# Side-chain replacements in a nanobody against a putative pre-16S rRNA nuclease

Target, a putative pre-16S rRNA nuclease from candidate phyla bacteria: MSSSNILALDVGEVRVGVARANNIARIAEPLSTLEVSETIYDDIKSLVEQHDCAVVVVGLPRNMRGEETAQSVRIRAFVGELKQALAVPIVFQDESLTSVKAEQSLQQRKTGYNKGDVDALAAVYILEDYLATSESK

Starting nanobody: EVQLVESGGGLVQAGESLRLSCAASGSLDGVVYMGWYRQPPGKQREGVAAITDDGDINYAESVKGRFAISKANAKNTVYLQMNSLRPEDTAVYYCKVYIRTNQYWGQGTQVTVSS

Predicted complex (target, then binder):
Amino acid sequence: MSSSNILALDVGEVRVGVARANNIARIAEPLSTLEVSETIYDDIKSLVEQHDCAVVVVGLPRNMRGEETAQSVRIRAFVGELKQALAVPIVFQDESLTSVKAEQSLQQRKTGYNKGDVDALAAVYILEDYLATSESK
Amino acid sequence: EVQLVESGGGLVQAGESLRLSCAASGSLDGVVYMGWYRQPPGKQREGVAAITDDGDINYAESVKGRFAISKANAKNTVYLQMNSLRPEDTAVYYCKVYIRTNQYWGQGTQVTVSS
Repeated sequence: MSSSNILALDVGEVRVGVARANNIARIAEPLSTLEVSETIYDDIKSLVEQHDCAVVVVGLPRNMRGEETAQSVRIRAFVGELKQALAVPIVFQDESLTSVKAEQSLQQRKTGYNKGDVDALAAVYILEDYLATSESK
Repeated sequence: EVQLVESGGGLVQAGESLRLSCAASGSLDGVVYMGWYRQPPGKQREGVAAITDDGDINYAESVKGRFAISKANAKNTVYLQMNSLRPEDTAVYYCKVYIRTNQYWGQGTQVTVSS
């Protein structure tokens, strides 16, 4: 087994929160928040290359019945375009994470935060769930 | 423990084809994807193609339309069909398996494409 990096994305309409983890240390860290623009796919590709990531994890929200939502449809379309730019696979993490959870964590730190910090922390939670559900007996 | 064995490399002329094979053995529960990377002379290793456990496929832009990745699940084997080879495809080709959050590499097989 060799070390690998994992990039996680919280894909929103205006911003993409980004987190990174190493598979050995298994500590998810906020990395950045990107603005959605015509360069978004190249920006993500650059991060994947810069951090030598082996896989990209994208959060995929579902309603309480496990059904597709307008948001999840938009995320799948985004991933369809991103896939064309990347040479590494993209996998979905089934996710019910909310900005409330990320915002509550930031408020407990008693430091200033902005919406970008919330997005990056939401990506951390996506990655933590991925790491936990990817463990094998 | 996972072991990967590549085969099928060699010397060919531009325009010809090669088929690489990679047999994986060991504990393979939780495979996320298998794939091929290459390291051209004097350059860093770069991704070529990957196929996920459920059959979704990614290619590097430079090989789209010329290379085809496939797998034989019963043999835990992944293939790379390389058509219309060019001198710039010359590299050591490495097989990779990504299991859960961990990656495993083969020893590499040399592909040389002469003009």

The site spanned the target's N-terminus, loops around Asn23 and Ala54, the stretch from Lys83 to Val91, and the helix carrying Tyr130. The nanobody's CDR2 faced target Lys83 and Pro89, while CDR3 reached the N-terminus and that helix. Numbering is sequential along each chain, with no antibody scheme.

All structures and outcomes here were computed, and none came from an assay. Each step modified the best design so far, called the template, and replacements were carried forward only where stated.

## Step 1: p.Thr101Leu + p.Gln103Glu

Relative to the template, p.Thr101Leu + p.Gln103Glu was predicted to bind worse. In CDR3, Thr101 had hydrogen-bonded to target Ser4, Asn23 and Arg26, and Gln103 to Ser2 and Ser3. The variant could not be placed reliably, so its contacts were unknown and neither replacement could be singled out.

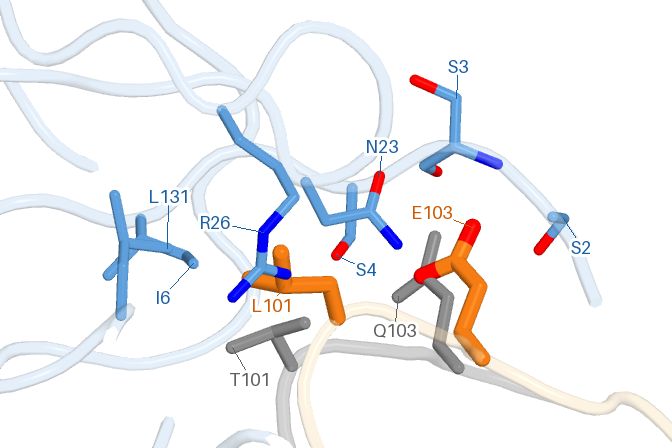
p.Thr101Leu + p.Gln103Glu overlaid on the earlier pose near target Ser2, Asn23 and Arg26, with old side chains gray, new ones orange and target residues blue. Each close-up shows one of several predicted models, with close polar atoms joined by dashes; the text follows the consensus of the predictions, so the two can differ.

## Step 2: p.Tyr59Arg + p.Tyr98Ile

Introducing p.Tyr59Arg + p.Tyr98Ile gave a large decline in predicted binding, with no dependable pose. CDR2's Tyr59 had only grazed target Leu86, whereas CDR3's Tyr98 had rested against Ala54 and Val55. The shorter isoleucine may have failed to cover that nonpolar patch.

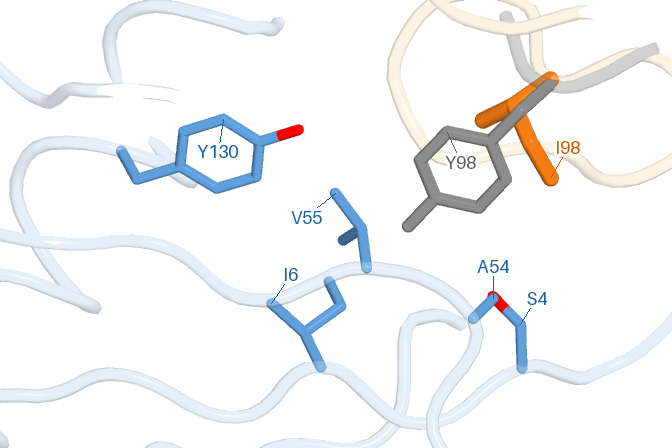
p.Tyr98Ile overlaid on the earlier pose near target Ala54 and Val55.

## Step 3: p.Asn58Ser + p.Tyr59His

Compared with the template, p.Asn58Ser + p.Tyr59His weakened the modelled association and left the pose uncertain. Both original CDR2 residues had made only glancing contact, around target Leu86, so the contacts did not explain the loss.

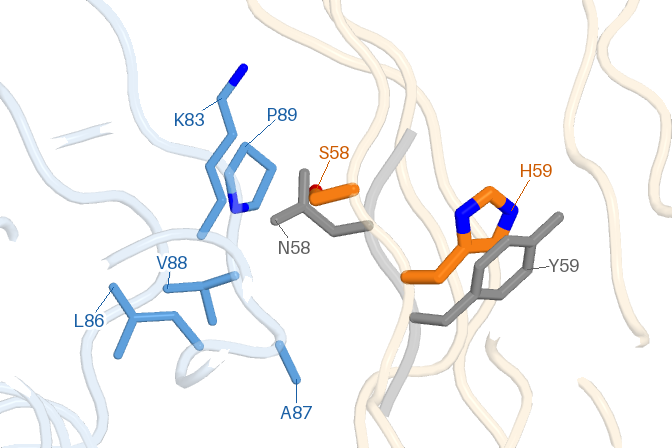
p.Asn58Ser + p.Tyr59His beside target Lys83 and Leu86 to Pro89.

## Step 4: p.Asn58Tyr + p.Thr101Asn

Relative to the template, p.Asn58Tyr + p.Thr101Asn was predicted to bind far better, and it became the new template. Where Asn58 had skimmed the surface, Tyr58 lay against target Lys83 and Ala87 to Ile90, hydrogen-bonding to the Ile90 backbone. A broad ring with a polar tip plausibly suited this largely nonpolar stretch.

Asn101 traded threonine's bonds to target Ser4 and Arg26 for bonds to Tyr130 and Ser134, while binder Arg100 lost its hold on those last two. Either replacement could have contributed to the gain.

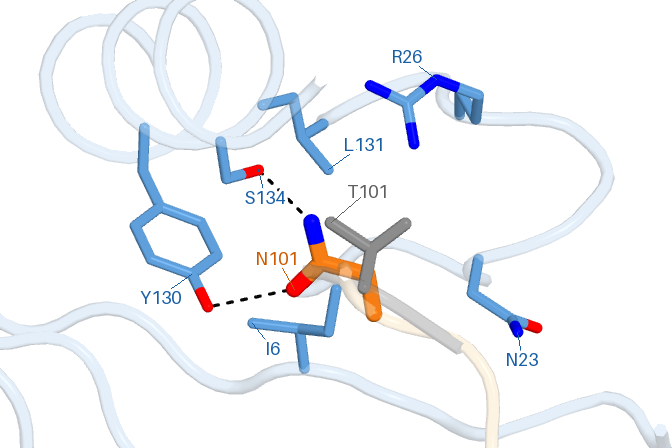
p.Thr101Asn among target Asn23, Arg26, Tyr130 and Ser134.

## Step 5: p.Tyr58Asn + p.Tyr104Phe

With p.Tyr58Asn + p.Tyr104Phe came a steep decline in computed binding. Asn58 still met target Lys83 and bonded to the Val88 backbone, but the ring's broad contact and the Ile90 bond were gone. A new backbone bond from binder Ile57 to Lys83 evidently did not compensate. In CDR3, Phe104 also loosened contact with target Met1, though losing Tyr58 seemed the likelier cause.

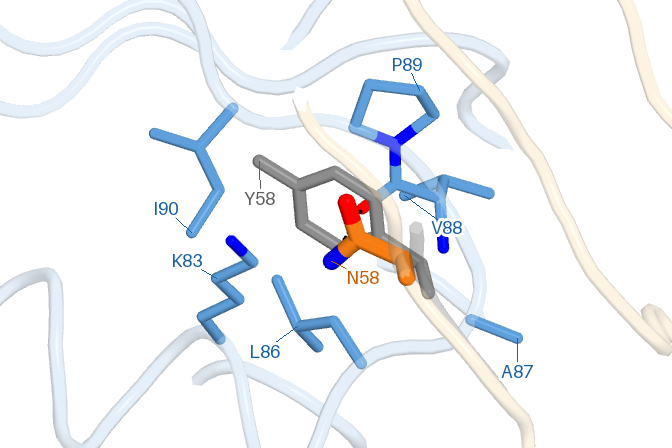
p.Tyr58Asn beside target Lys83, Val88, Pro89 and Ile90.

## Step 6: p.Arg100Asp + p.Asn101Leu

Against the template, p.Arg100Asp + p.Asn101Leu strengthened the predicted association, and both replacements were kept. Arg100 had only brushed target Ser134, and Asp100 was similarly peripheral, though a negative charge may have suited nearby Lys137.

Leu101 gave up asparagine's bonds to the helix and its Ile6 contact, but nestled against target Tyr130, Leu131 and Ser134 and retained the backbone bond to Asn23. Nonpolar contact perhaps made up for the lost bonds. Leucine's presence here also cast suspicion on Glu103 in step 1, although the template had changed.

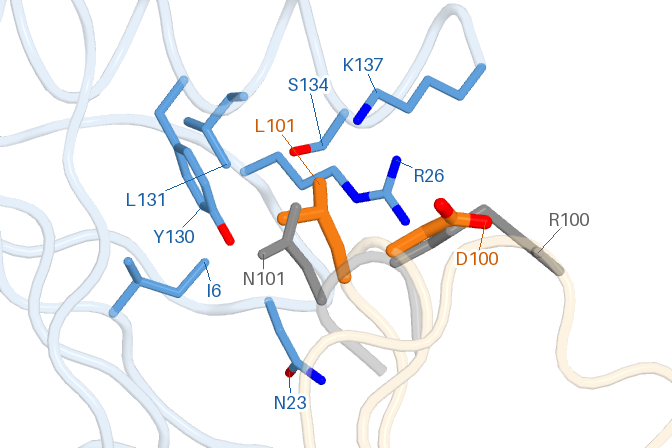
p.Arg100Asp + p.Asn101Leu near target Tyr130, Leu131, Ser134 and Lys137.

## Step 7: p.Tyr58Gln + p.Asn102Arg

Relative to the template, p.Tyr58Gln + p.Asn102Arg was expected to bind far worse, and no trustworthy pose emerged. Glutamine can hydrogen-bond but lacks the flat face that had covered target Ala87 to Ile90. Arginine also added bulk and charge where CDR3's Asn102 had touched target Met1.

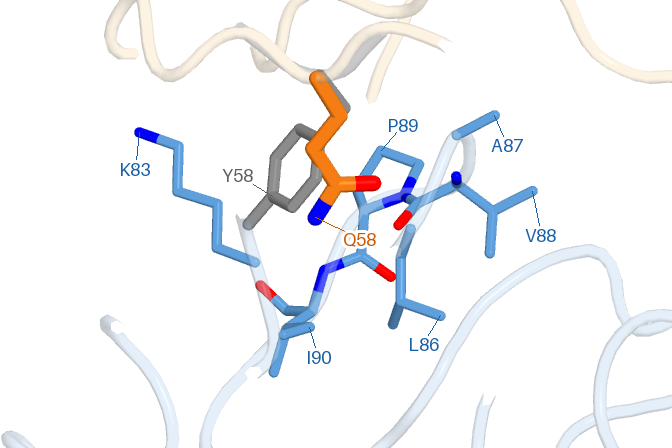
p.Tyr58Gln overlaid on the earlier pose near target Lys83 and Ala87 to Ile90.

## Step 8: p.Thr52Asn + p.Tyr58Gln

Introducing p.Thr52Asn + p.Tyr58Gln brought a large drop in expected binding, with the placement unresolved. Both original CDR2 side chains had pressed against target Pro89, whose nonpolar ring offers little to amides. A second loss with Gln58 pointed toward that position without clearing Asn52.

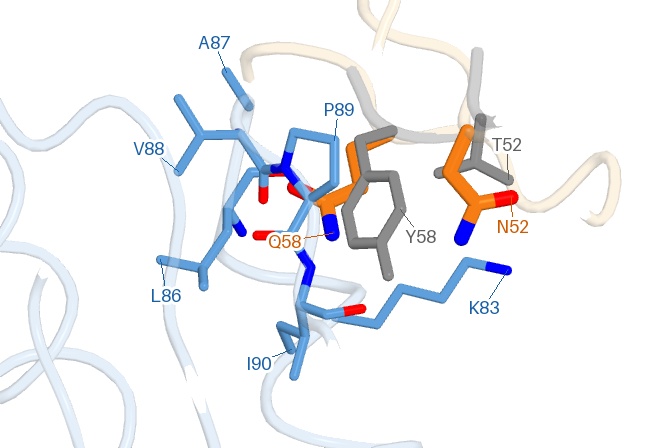
p.Thr52Asn + p.Tyr58Gln overlaid on the earlier pose around target Val88, Pro89 and Ile90.

## Step 9: p.Tyr33Arg + p.Tyr58Glu

Compared with the template, p.Tyr33Arg + p.Tyr58Glu greatly weakened the modelled association. CDR1's Tyr33 had bonded to the target's Ala54 backbone and, like Tyr58, leaned on Pro89. No reliable pose was found, but charged side chains were presumably poor substitutes for two rings on this nonpolar surface.

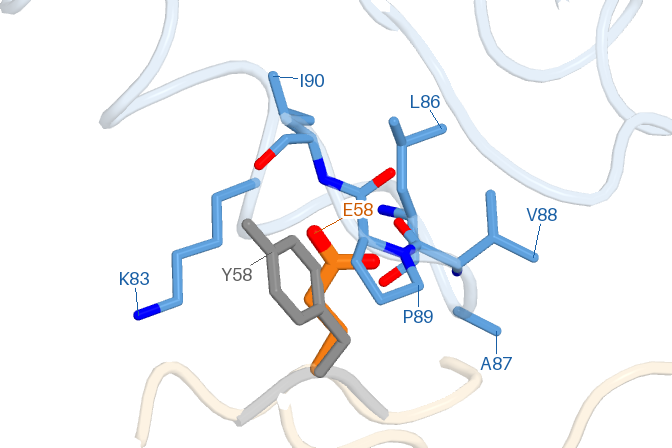
p.Tyr58Glu overlaid on the earlier pose near target Lys83, Pro89 and Ile90.

## Step 10: p.Leu101Gln + p.Asn102Trp

Relative to the template, p.Leu101Gln + p.Asn102Trp was predicted to bind better, and it took over as the template. Gln101 preserved leucine's contacts, added contact with target Ile6, bonded to the Tyr130 backbone and restored a backbone bond to Ser4. Its methylenes and amide seemed to fit this mixed surface.

Trp102 spread across target Met1, Ser2, Ser3 and Ile24, where asparagine had reached only Met1. Binder Tyr98 also gained a bond to target Ser4. The two replacements' contributions could not be separated.

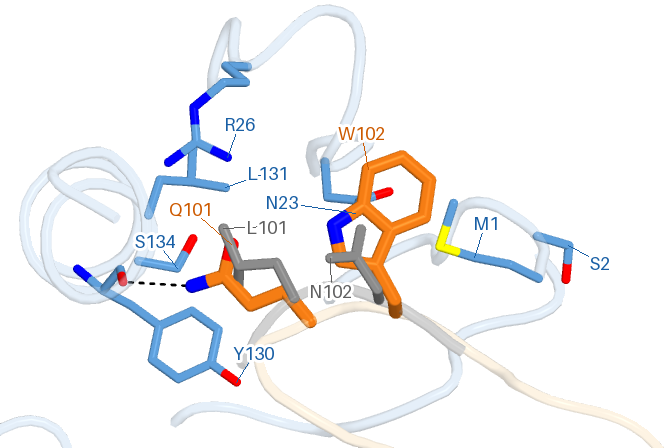
p.Leu101Gln + p.Asn102Trp near target Met1, Ser2, Asn23 and Tyr130.

## Step 11: p.Asp56Tyr + p.Gln101Ile

With p.Asp56Tyr + p.Gln101Ile, predicted binding fell sharply and the pose became unreliable. Tyrosine could not reproduce the salt bridge from CDR2's Asp56 to target Lys83, and isoleucine lacked glutamine's amide. Since leucine had been accommodated at 101, nonpolar character alone was an unlikely explanation.

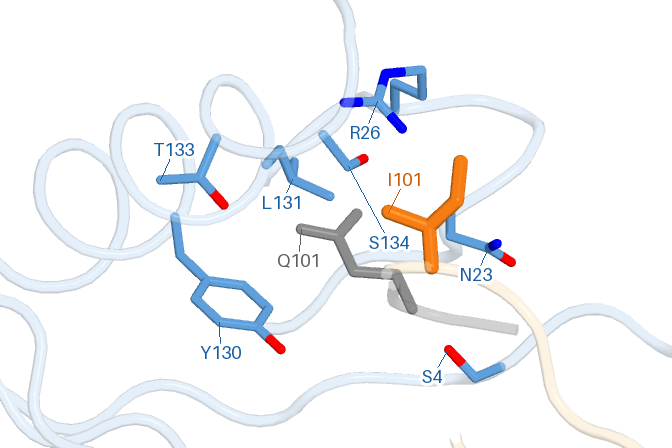
p.Gln101Ile overlaid on the earlier pose near target Asn23, Tyr130 and Leu131.

## Step 12: p.Tyr33Glu + p.Gln101Met

Against the template, p.Tyr33Glu + p.Gln101Met greatly weakened the computed association, leaving no credible pose. Methionine offered glutamine's reach without the amide for bonding to target Tyr130. Glu33 removed the ring beside target Pro89 and introduced a charge, possibly the greater disruption.

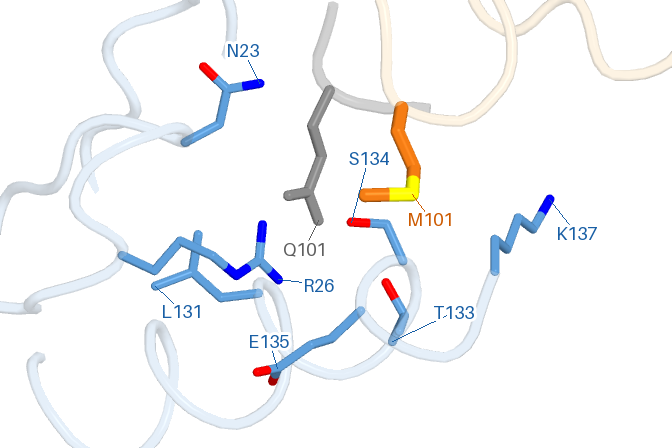
p.Gln101Met overlaid on the earlier pose near target Asn23, Leu131 and Ser134.

## Step 13: p.Tyr59Trp + p.Lys96Pro

Relative to the template, p.Tyr59Trp + p.Lys96Pro was predicted to bind far worse. Trp59 grazed target Leu86 and Ala87 just as tyrosine had, and Pro96 lost lysine's faint contact with Ala54. Binder Tyr98 switched its hydrogen bond from target Ser4 to Tyr130. Proline at the base of CDR3 may have distorted the loop, though the contacts alone hardly explained so large a loss.

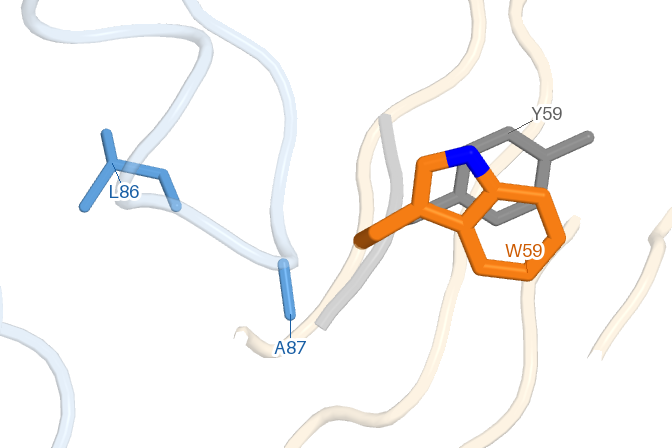
p.Tyr59Trp beside target Leu86 and Ala87.

## Step 14: p.Tyr59Ala + p.Tyr104Arg

Introducing p.Tyr59Ala + p.Tyr104Arg gave no clear shift in predicted binding, so the template stayed. Ala59 remained marginal, and Arg104 took over tyrosine's contact with target Met1. Nearby contacts reshuffled, with binder Ile99 reaching Met1 and Trp105 losing its bond to Ser2. Neither tyrosine appeared essential.

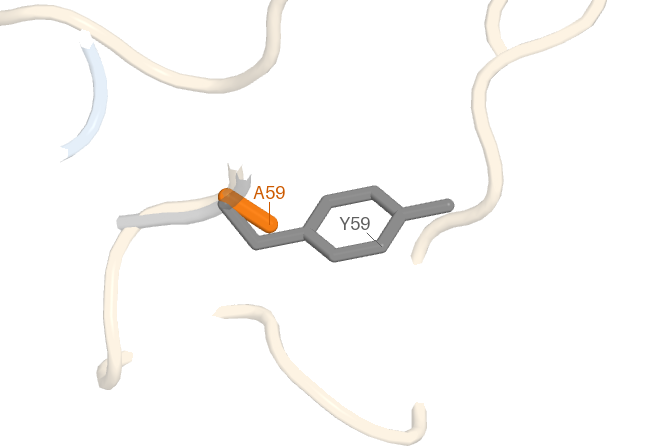
p.Tyr59Ala, with no target residue close enough to be drawn.

## Step 15: p.Asp56Asn + p.Lys96Arg

Compared with the template, p.Asp56Asn + p.Lys96Arg severely weakened the predicted association, and the variant could not be positioned with confidence. Arg96 conserved the charge of a residue that had scarcely reached target Ala54. Asn56 kept aspartate's size but removed its charge, suggesting, as in step 11, that the salt bridge to target Lys83 mattered.

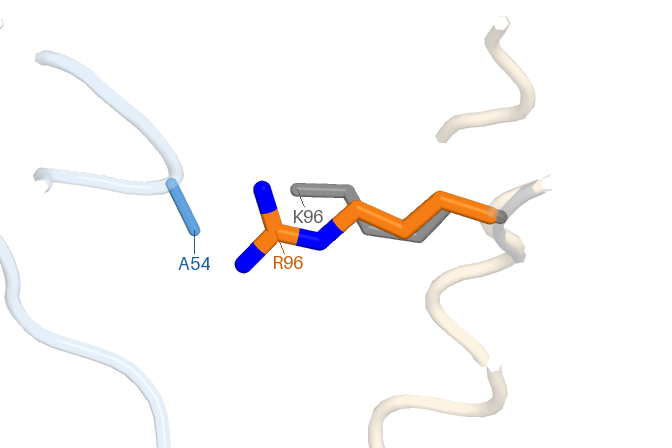
p.Lys96Arg overlaid on the earlier pose near target Ala54.

## Step 16: p.Val32Thr + p.Tyr98Pro

Relative to the template, p.Val32Thr + p.Tyr98Pro was expected to bind far worse, with its pose in doubt. CDR1's Val32 had made only slight contact with target Val91, but Tyr98 had covered Ala54 and Val55 and bonded to Ser4. Proline lacks that reach and constrains the backbone, making it the likelier cause.

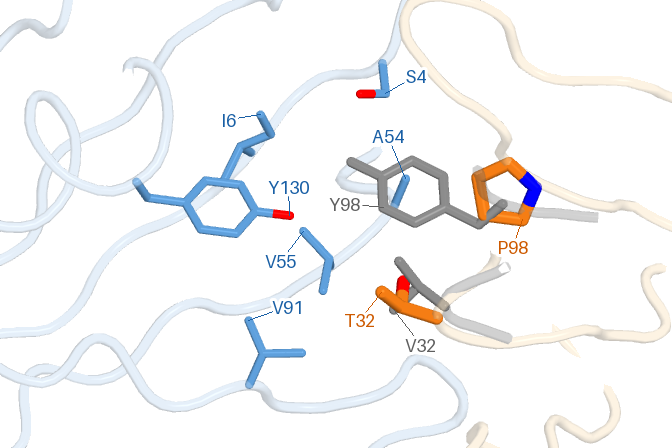
p.Val32Thr + p.Tyr98Pro overlaid on the earlier pose near target Ser4, Ala54, Val55 and Val91.

## The final design

The best design came from step 10 and carried p.Asn58Tyr + p.Arg100Asp + p.Thr101Gln + p.Asn102Trp. It was predicted to bind far better than the starting nanobody, with a confidently modelled interface.

Final sequence: EVQLVESGGGLVQAGESLRLSCAASGSLDGVVYMGWYRQPPGKQREGVAAITDDGDIYYAESVKGRFAISKANAKNTVYLQMNSLRPEDTAVYYCKVYIDQWQYWGQGTQVTVSS

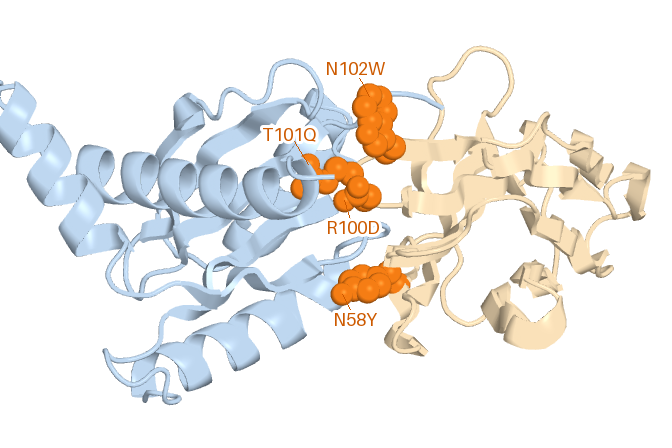
The final complex, with the target pale blue, the nanobody pale orange and side chains that differ from the start shown as orange spheres.

## What this target wants from a binder

Every step changed two residues, so preferences at single positions remain inferences. The predictions favored rings over the target's nonpolar patches: binder Tyr58 along Ala87 to Ile90, Tyr33 beside Pro89 and Tyr98 over Ala54 and Val55, each also making a hydrogen bond. They favored keeping binder Thr52 against Pro89 and a negative charge at 56 opposite Lys83.

In CDR3, the favored combination was Asp100 beside target Ser134, Gln101 linking Ser4 and Asn23 to the Tyr130 helix, and a broad Trp102 over the N-terminus, with Gln103 still bonded to Ser2 and Ser3. Position 101 accepted several chemistries, and alanine at 59 with arginine at 104 was tolerated.

The predictions argued against giving up the tyrosines at binder positions 33, 58 or 98, neutralizing Asp56, or putting proline at 96 or 98.